# Nanobody edits against a DUF6504 domain

A loop tryptophan, followed immediately by a second one, was the most distinctive residue of this site on the DUF6504 domain-containing protein from Chloroflexota. The binder was a 125-residue nanobody, numbered sequentially rather than by an antibody scheme. All structures here were modeled, so read every effect on binding as a prediction, not a measurement.

Target: MSRFYAAGEKIAVETDEAQHPMSYIWQLQHYDVENIADHWRIDEDWWQQRLWRDYFKLTTTSGYLVLIYHDLVADNWYLQRVYD

Starting nanobody: QVQLVESGGGSVQAGGSLRLSCAASGSIDDSYSFGWFRQAPGKEREGVAALIVADGSTYYADSVKGRFTVSLDNAKNTVYLQMNSLKPEDTALYYCAAKVLYFDDDDRPKASSYWGQGTQVTVSA

Each mutant was built on the best design so far, the incumbent, and compared with it. Edits came in pairs, which limited what could be attributed to either one.

## The binder's CDR loops

G35S in CDR1 with A97S in CDR3 was computed to be neutral. Both edits added a small hydroxyl, but neither the starting design nor this mutant docked convincingly, so there were no reliable contacts to compare.

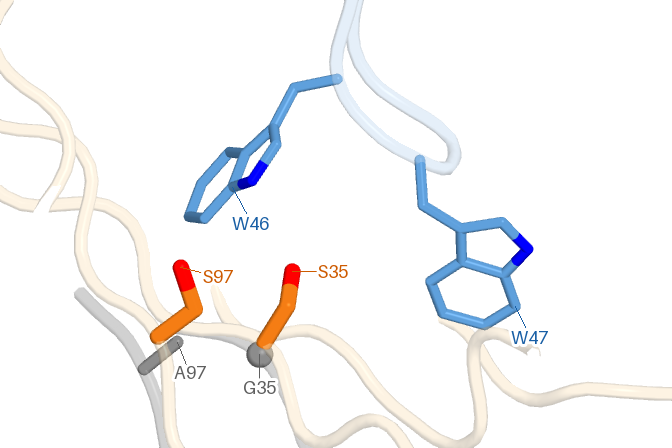
G35S and A97S with target Trp46 and Trp47; close-ups show old side chains in gray, new ones in orange and target residues in blue. Only one of the repeated predictions is pictured each time, with dashes for its possible hydrogen bonds; some don't hold up in repeat predictions, and the text doesn't count them.

For A98I with K99L, the computed effect was also negligible. Making these CDR3 neighbors more hydrophobic did not settle the binding mode.

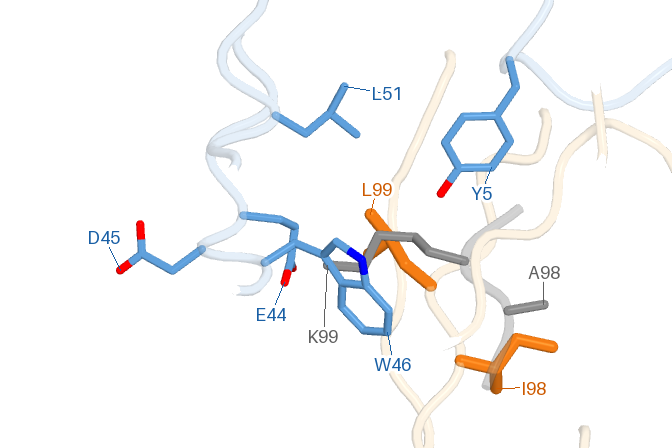
A98I and K99L with target Glu44, Trp46 and Leu51.

K99W with L101Y was computed to be unfavorable. Two large aromatics may have been hard to accommodate in CDR3, though no dependable pose supported that inference.

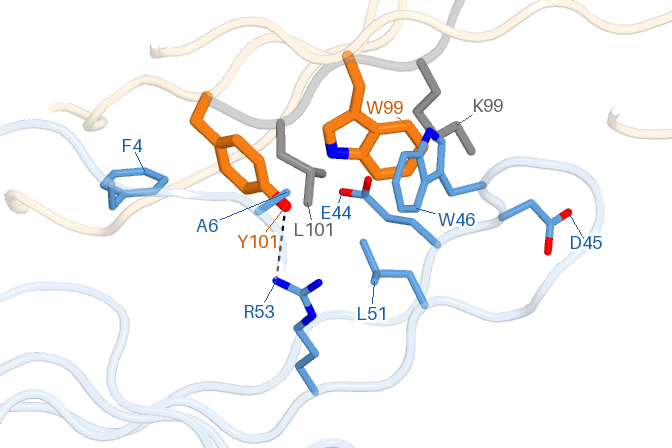
K99W and L101Y with target Phe4, Glu44, Trp46 and Leu51.

F103L with D106T came out computationally neutral. CDR3 lost a ring and a negative charge, and its placement stayed uncertain.

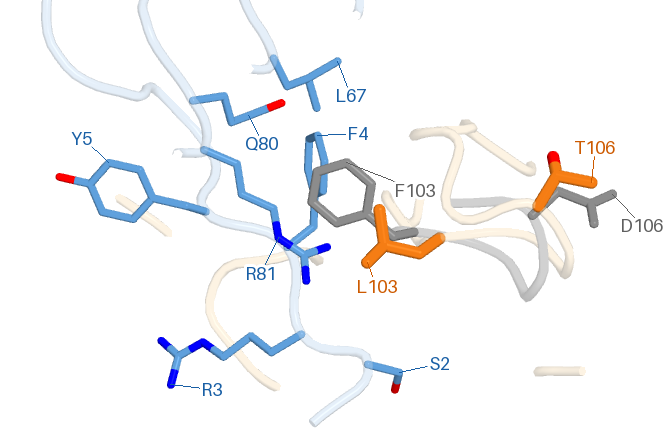
F103L and D106T with target Phe4, Leu67 and Arg81.

The pairing of K99P and D107Y was computed to be unfavorable. It constrained the CDR3 backbone and removed charges, but without a trustworthy complex the cause remained open.

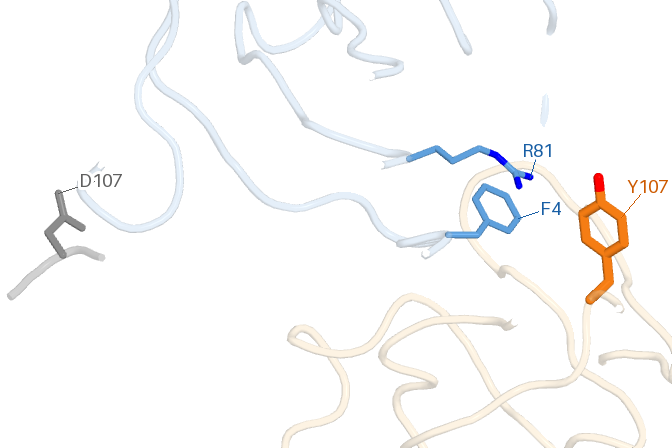
D107Y with target Phe4 and Arg81, the old binder overlaid on the new pose.

I52S in CDR2 with S113I in CDR3 made little computed difference. One loop lost a hydrophobic side chain, the other gained one, and docking remained unresolved.

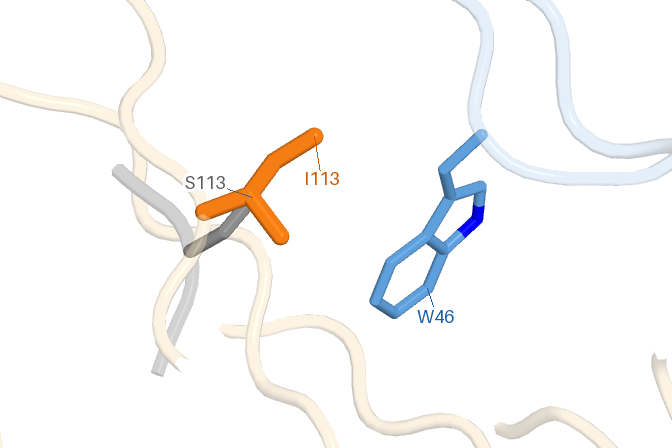
S113I with target Trp46.

Y32Q in CDR1 with Y59N in CDR2 was likewise computed to be neutral. Trading aromatic rings for polar amides produced no clear interface.

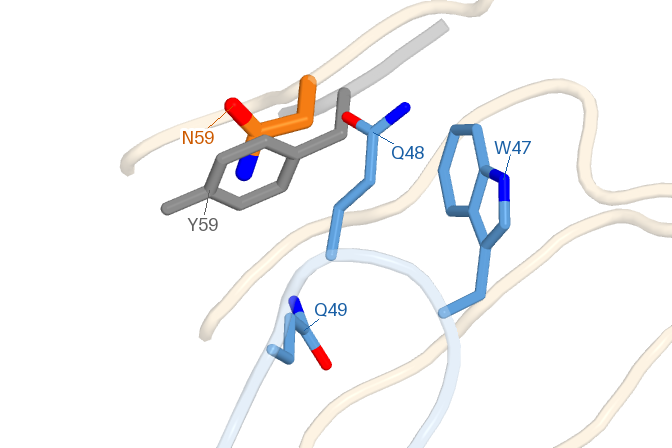
Y59N with target Trp47, Gln48 and Gln49.

Y32F with Y102T left the prediction essentially unchanged. Dropping a hydroxyl in CDR1 and a ring in CDR3 yielded no interpretable contacts.

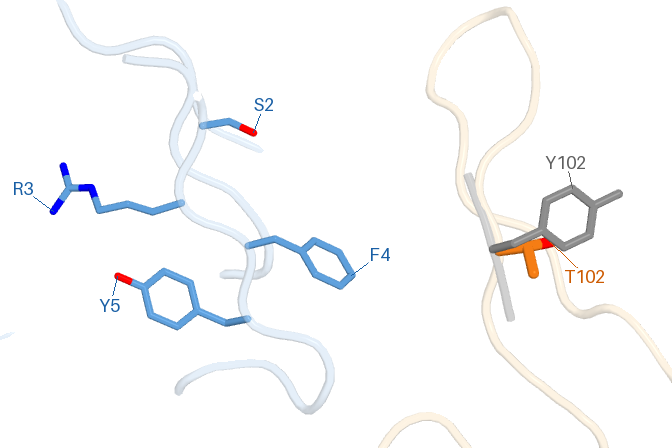
Y102T with target Arg3, Phe4 and Tyr5.

Y59L with Y102R was computed to be neutral too. Replacing these tyrosines with an aliphatic and a basic side chain left the orientation in doubt, and the starting design remained the incumbent.

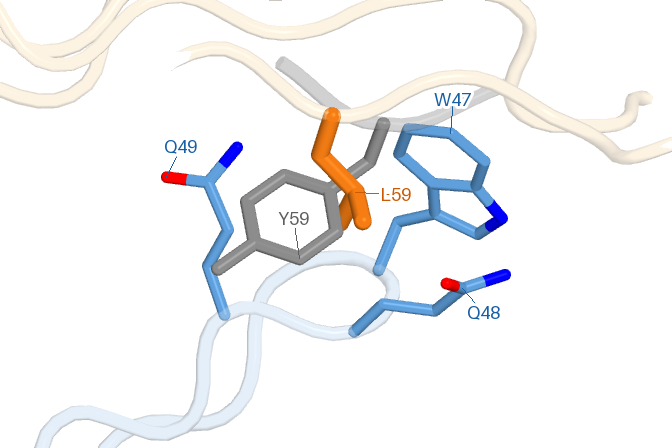
Y59L with target Trp47, Gln48 and Gln49.

## The target's tryptophans and strand surface

K99L with F103Y was computed to be favorable and became the incumbent. A credible pose emerged, with binder Leu99 against target Glu44 and Trp46, and binder Tyr103 against target Phe4. Leucine plausibly suited the nonpolar face of the tryptophan, while tyrosine kept an aromatic ring and added hydrogen-bonding capacity. K99L had not helped alongside A98I, however, so its partner apparently mattered.

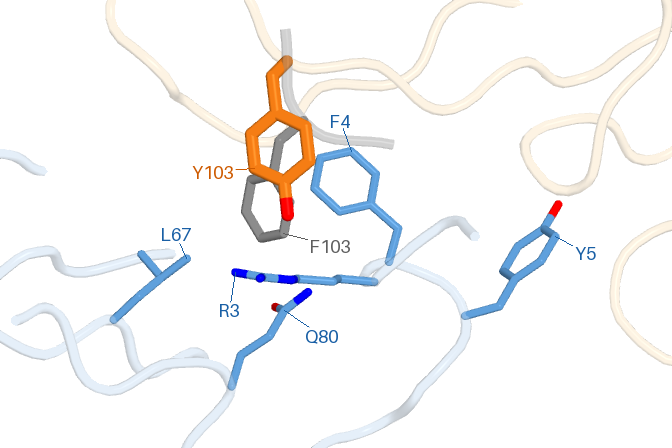
F103Y with target Phe4, Tyr5, Leu67 and Gln80.

I52R with P109V was computed to be strongly favorable, and both edits were carried forward. Binder Ile52 had rested on target Tyr5, whereas Arg52 only grazed target Gln49. In CDR3, Val109 kept proline's backbone hydrogen bond to target Trp40 and its packing on Trp40 and Tyr55, but gave up Phe4 and Leu67.

Those local changes hardly explained the gain. Elsewhere, binder Ser31, Tyr59 and Ala61 picked up target Tyr5, Gln48 and Trp47, respectively, suggesting that the nanobody as a whole sat better.

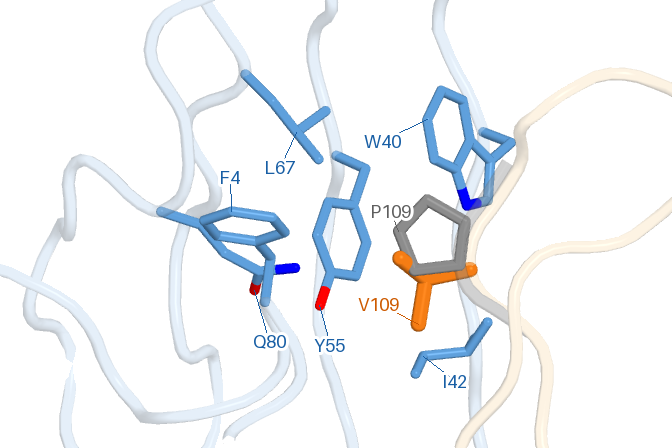
P109V with target Trp40, Ile42 and Tyr55.

G35S with R108L was computed to be strongly unfavorable. The incumbent's Arg108 had formed a salt bridge with target Asp38 and lain against Trp40, while its Gly35 just brushed target Trp46. The mutant no longer docked reliably. Leucine could not replace the charge pair, a plausible cause, but serine might also have crowded the tryptophan. Its earlier neutral showing, in a design without a defined pose, did not clear it.

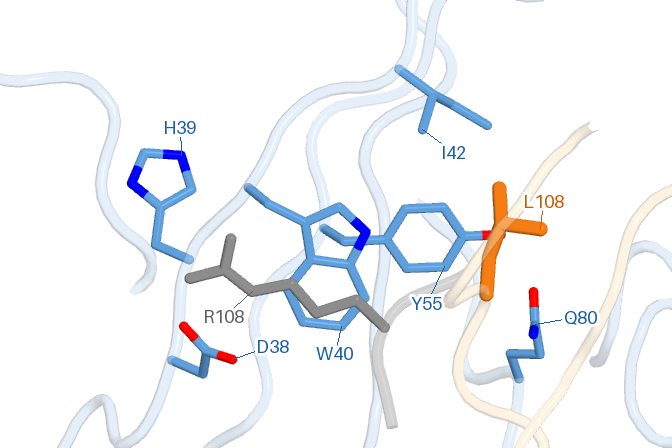
R108L with target Asp38 and Trp40, the mutant overlaid on the earlier design's pose.

For A98I with V109Y, the computed effect was also strongly unfavorable. Binder Ile98, like alanine, scarcely reached target Trp46. Tyr109 retained the backbone bond to target Trp40 and the contact with Tyr55, but exchanged packing on Trp40 for Phe4 and Gln80.

New contacts appeared, including a hydrogen bond from binder Ser113 to target Glu44, yet those recently gained by binder Ser31, Tyr59 and Ala61 vanished. The added bulk may have disturbed the wider fit.

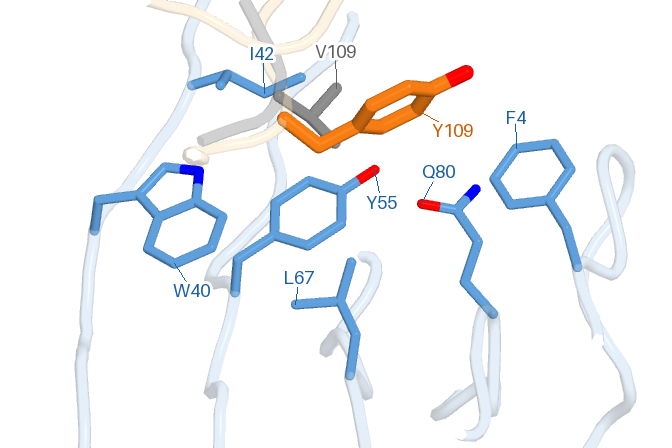
V109Y with target Phe4, Trp40, Tyr55 and Gln80.

Reverting with L99K and Y103F was computed to be unfavorable. Binder Lys99 made a salt bridge with target Glu44 and still touched Trp46, but lost leucine's contact with Leu51. Binder Tyr103 had packed on target Tyr5 and Leu67 and hydrogen-bonded to Gln80 and the Phe4 backbone. Phenylalanine, lacking the hydroxyl, only packed against target Phe4, Leu67 and Arg81. The new salt bridge apparently did not offset the combined losses.

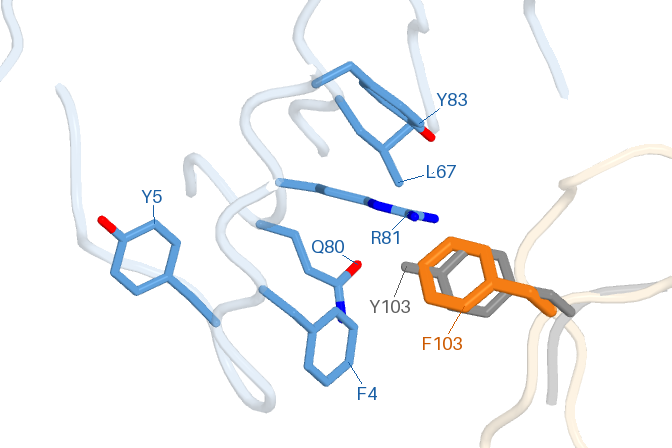
Y103F with target Phe4, Leu67, Gln80 and Arg81.

R52Y with V109P was computed to be strongly unfavorable, and the pose shifted. Binder Tyr52 skimmed target Trp46 and Trp47 instead of Gln49. Pro109 kept valine's contacts and added target Tyr5 and Leu67, while binder Leu101 reached target Phe4.

However, binder Tyr59 lost target Gln48, Ala61 lost Trp47, and Tyr103 lost its bond to the Phe4 backbone. As with Tyr109, broader local packing coincided with a weaker hold on the tryptophan loop, although the partner edit could have been responsible.

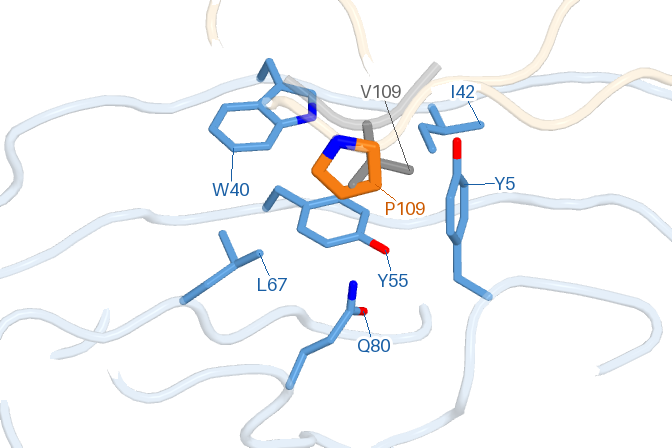
V109P with target Tyr5, Trp40, Tyr55 and Leu67.

## The polar edges of the site

S57K with R108N was computed to be unfavorable. In CDR2, Lys57 replaced serine's hydrogen bond to target Gln49 with a backbone bond. Binder Asn108 stayed against target Trp40 and hydrogen-bonded to target Lys57, but could not keep the Asp38 salt bridge.

Next door, binder Asp107 lost its salt bridge with target Lys57 and traded its hydrogen bond to Tyr83 for a backbone one. Binder Tyr103 also let go of the target's Phe4 backbone. Both replacements of Arg108 had now fared poorly, suggesting that its charge mattered, though neither was tested alone.

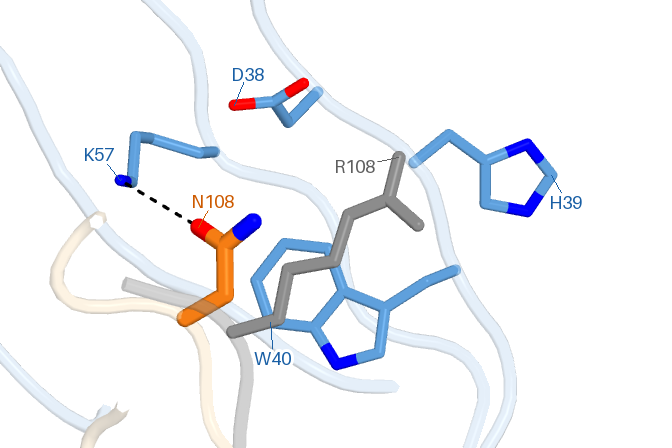
R108N with target Asp38, Trp40 and Lys57.

S33R with Y103I was computed to be about neutral, so the incumbent stayed. In CDR1, serine had only grazed target Trp46; arginine packed on Leu51 but brought its positive charge near target Arg53. Binder Ile103 surrendered tyrosine's hydrogen bonds and packed on target Arg3 instead.

Meanwhile, binder Val109 gained target Ile42, and binder Tyr59 exchanged target Trp47 for Gln49. Gains and losses may have canceled, but Tyr103 was evidently not indispensable in this combination.

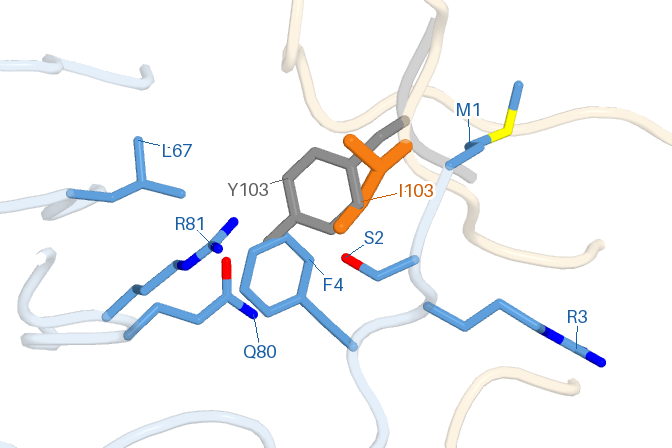
Y103I with target Arg3, Phe4, Leu67 and Gln80.

S33N with Y59P was computed to be favorable, and both edits were kept. Binder Asn33 remained as marginal to target Trp46 as serine had been. Tyr59 had packed on target Trp47 and Gln48, whereas Pro59 lay against Gln48 and Gln49, and binder Ser57 added a backbone hydrogen bond to Gln49. The compact, rigid proline may have helped CDR2 settle against the loop, though a contribution from Asn33 could not be excluded.

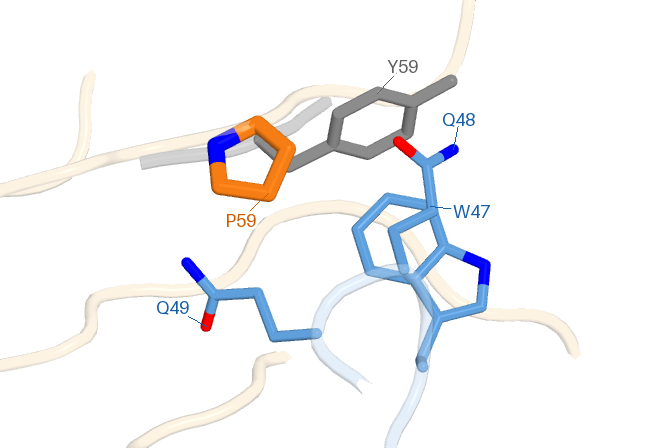
Y59P with target Trp47, Gln48 and Gln49.

## The whole interface

That mutant was the overall best, carrying S33N, I52R, Y59P, K99L, F103Y and P109V. It had a confidently modeled interface and was computed to be far more favorable than the start.

Final nanobody: QVQLVESGGGSVQAGGSLRLSCAASGSIDDSYNFGWFRQAPGKEREGVAALRVADGSTPYADSVKGRFTVSLDNAKNTVYLQMNSLKPEDTALYYCAALVLYYDDDDRVKASSYWGQGTQVTVSA

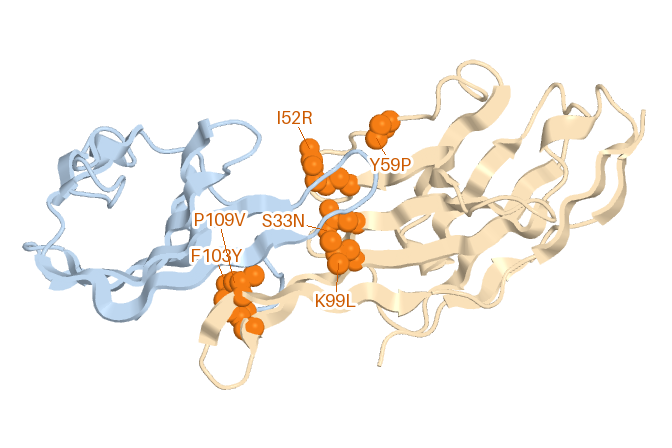
The final complex, with the target in pale blue, the binder in pale orange and side chains that differ from the start as orange spheres.

At the target's tryptophan pair, the predictions favored nonpolar cover. Binder Phe37, Ala97 and Leu99 met Trp46, while Phe37, Ala50 and Ala61 met Trp47. Binder Leu99 and Leu101 covered target Leu51, and compact Ser57 and Pro59 suited the neighboring target glutamines.

Along the strands, they favored binder Val109 against target Trp40 and Tyr55, with a backbone bond to Trp40. Binder Tyr103 packed on target Phe4 and Leu67 and bonded to Gln80, though isoleucine was tolerated alongside Arg33. Complementary charges completed the modeled interface: binder Arg108 with target Asp38, binder Asp107 with target Lys57 and Arg81, and binder Asp30 with target Arg3.

With the caveat that every edit had a partner, the predictions argued against removing the charge at binder position 108, putting tyrosine or proline at 109, or placing aromatics at both 99 and 101. Above all, they favored keeping hold of the target's Trp47 and Gln48 over adding local packing elsewhere.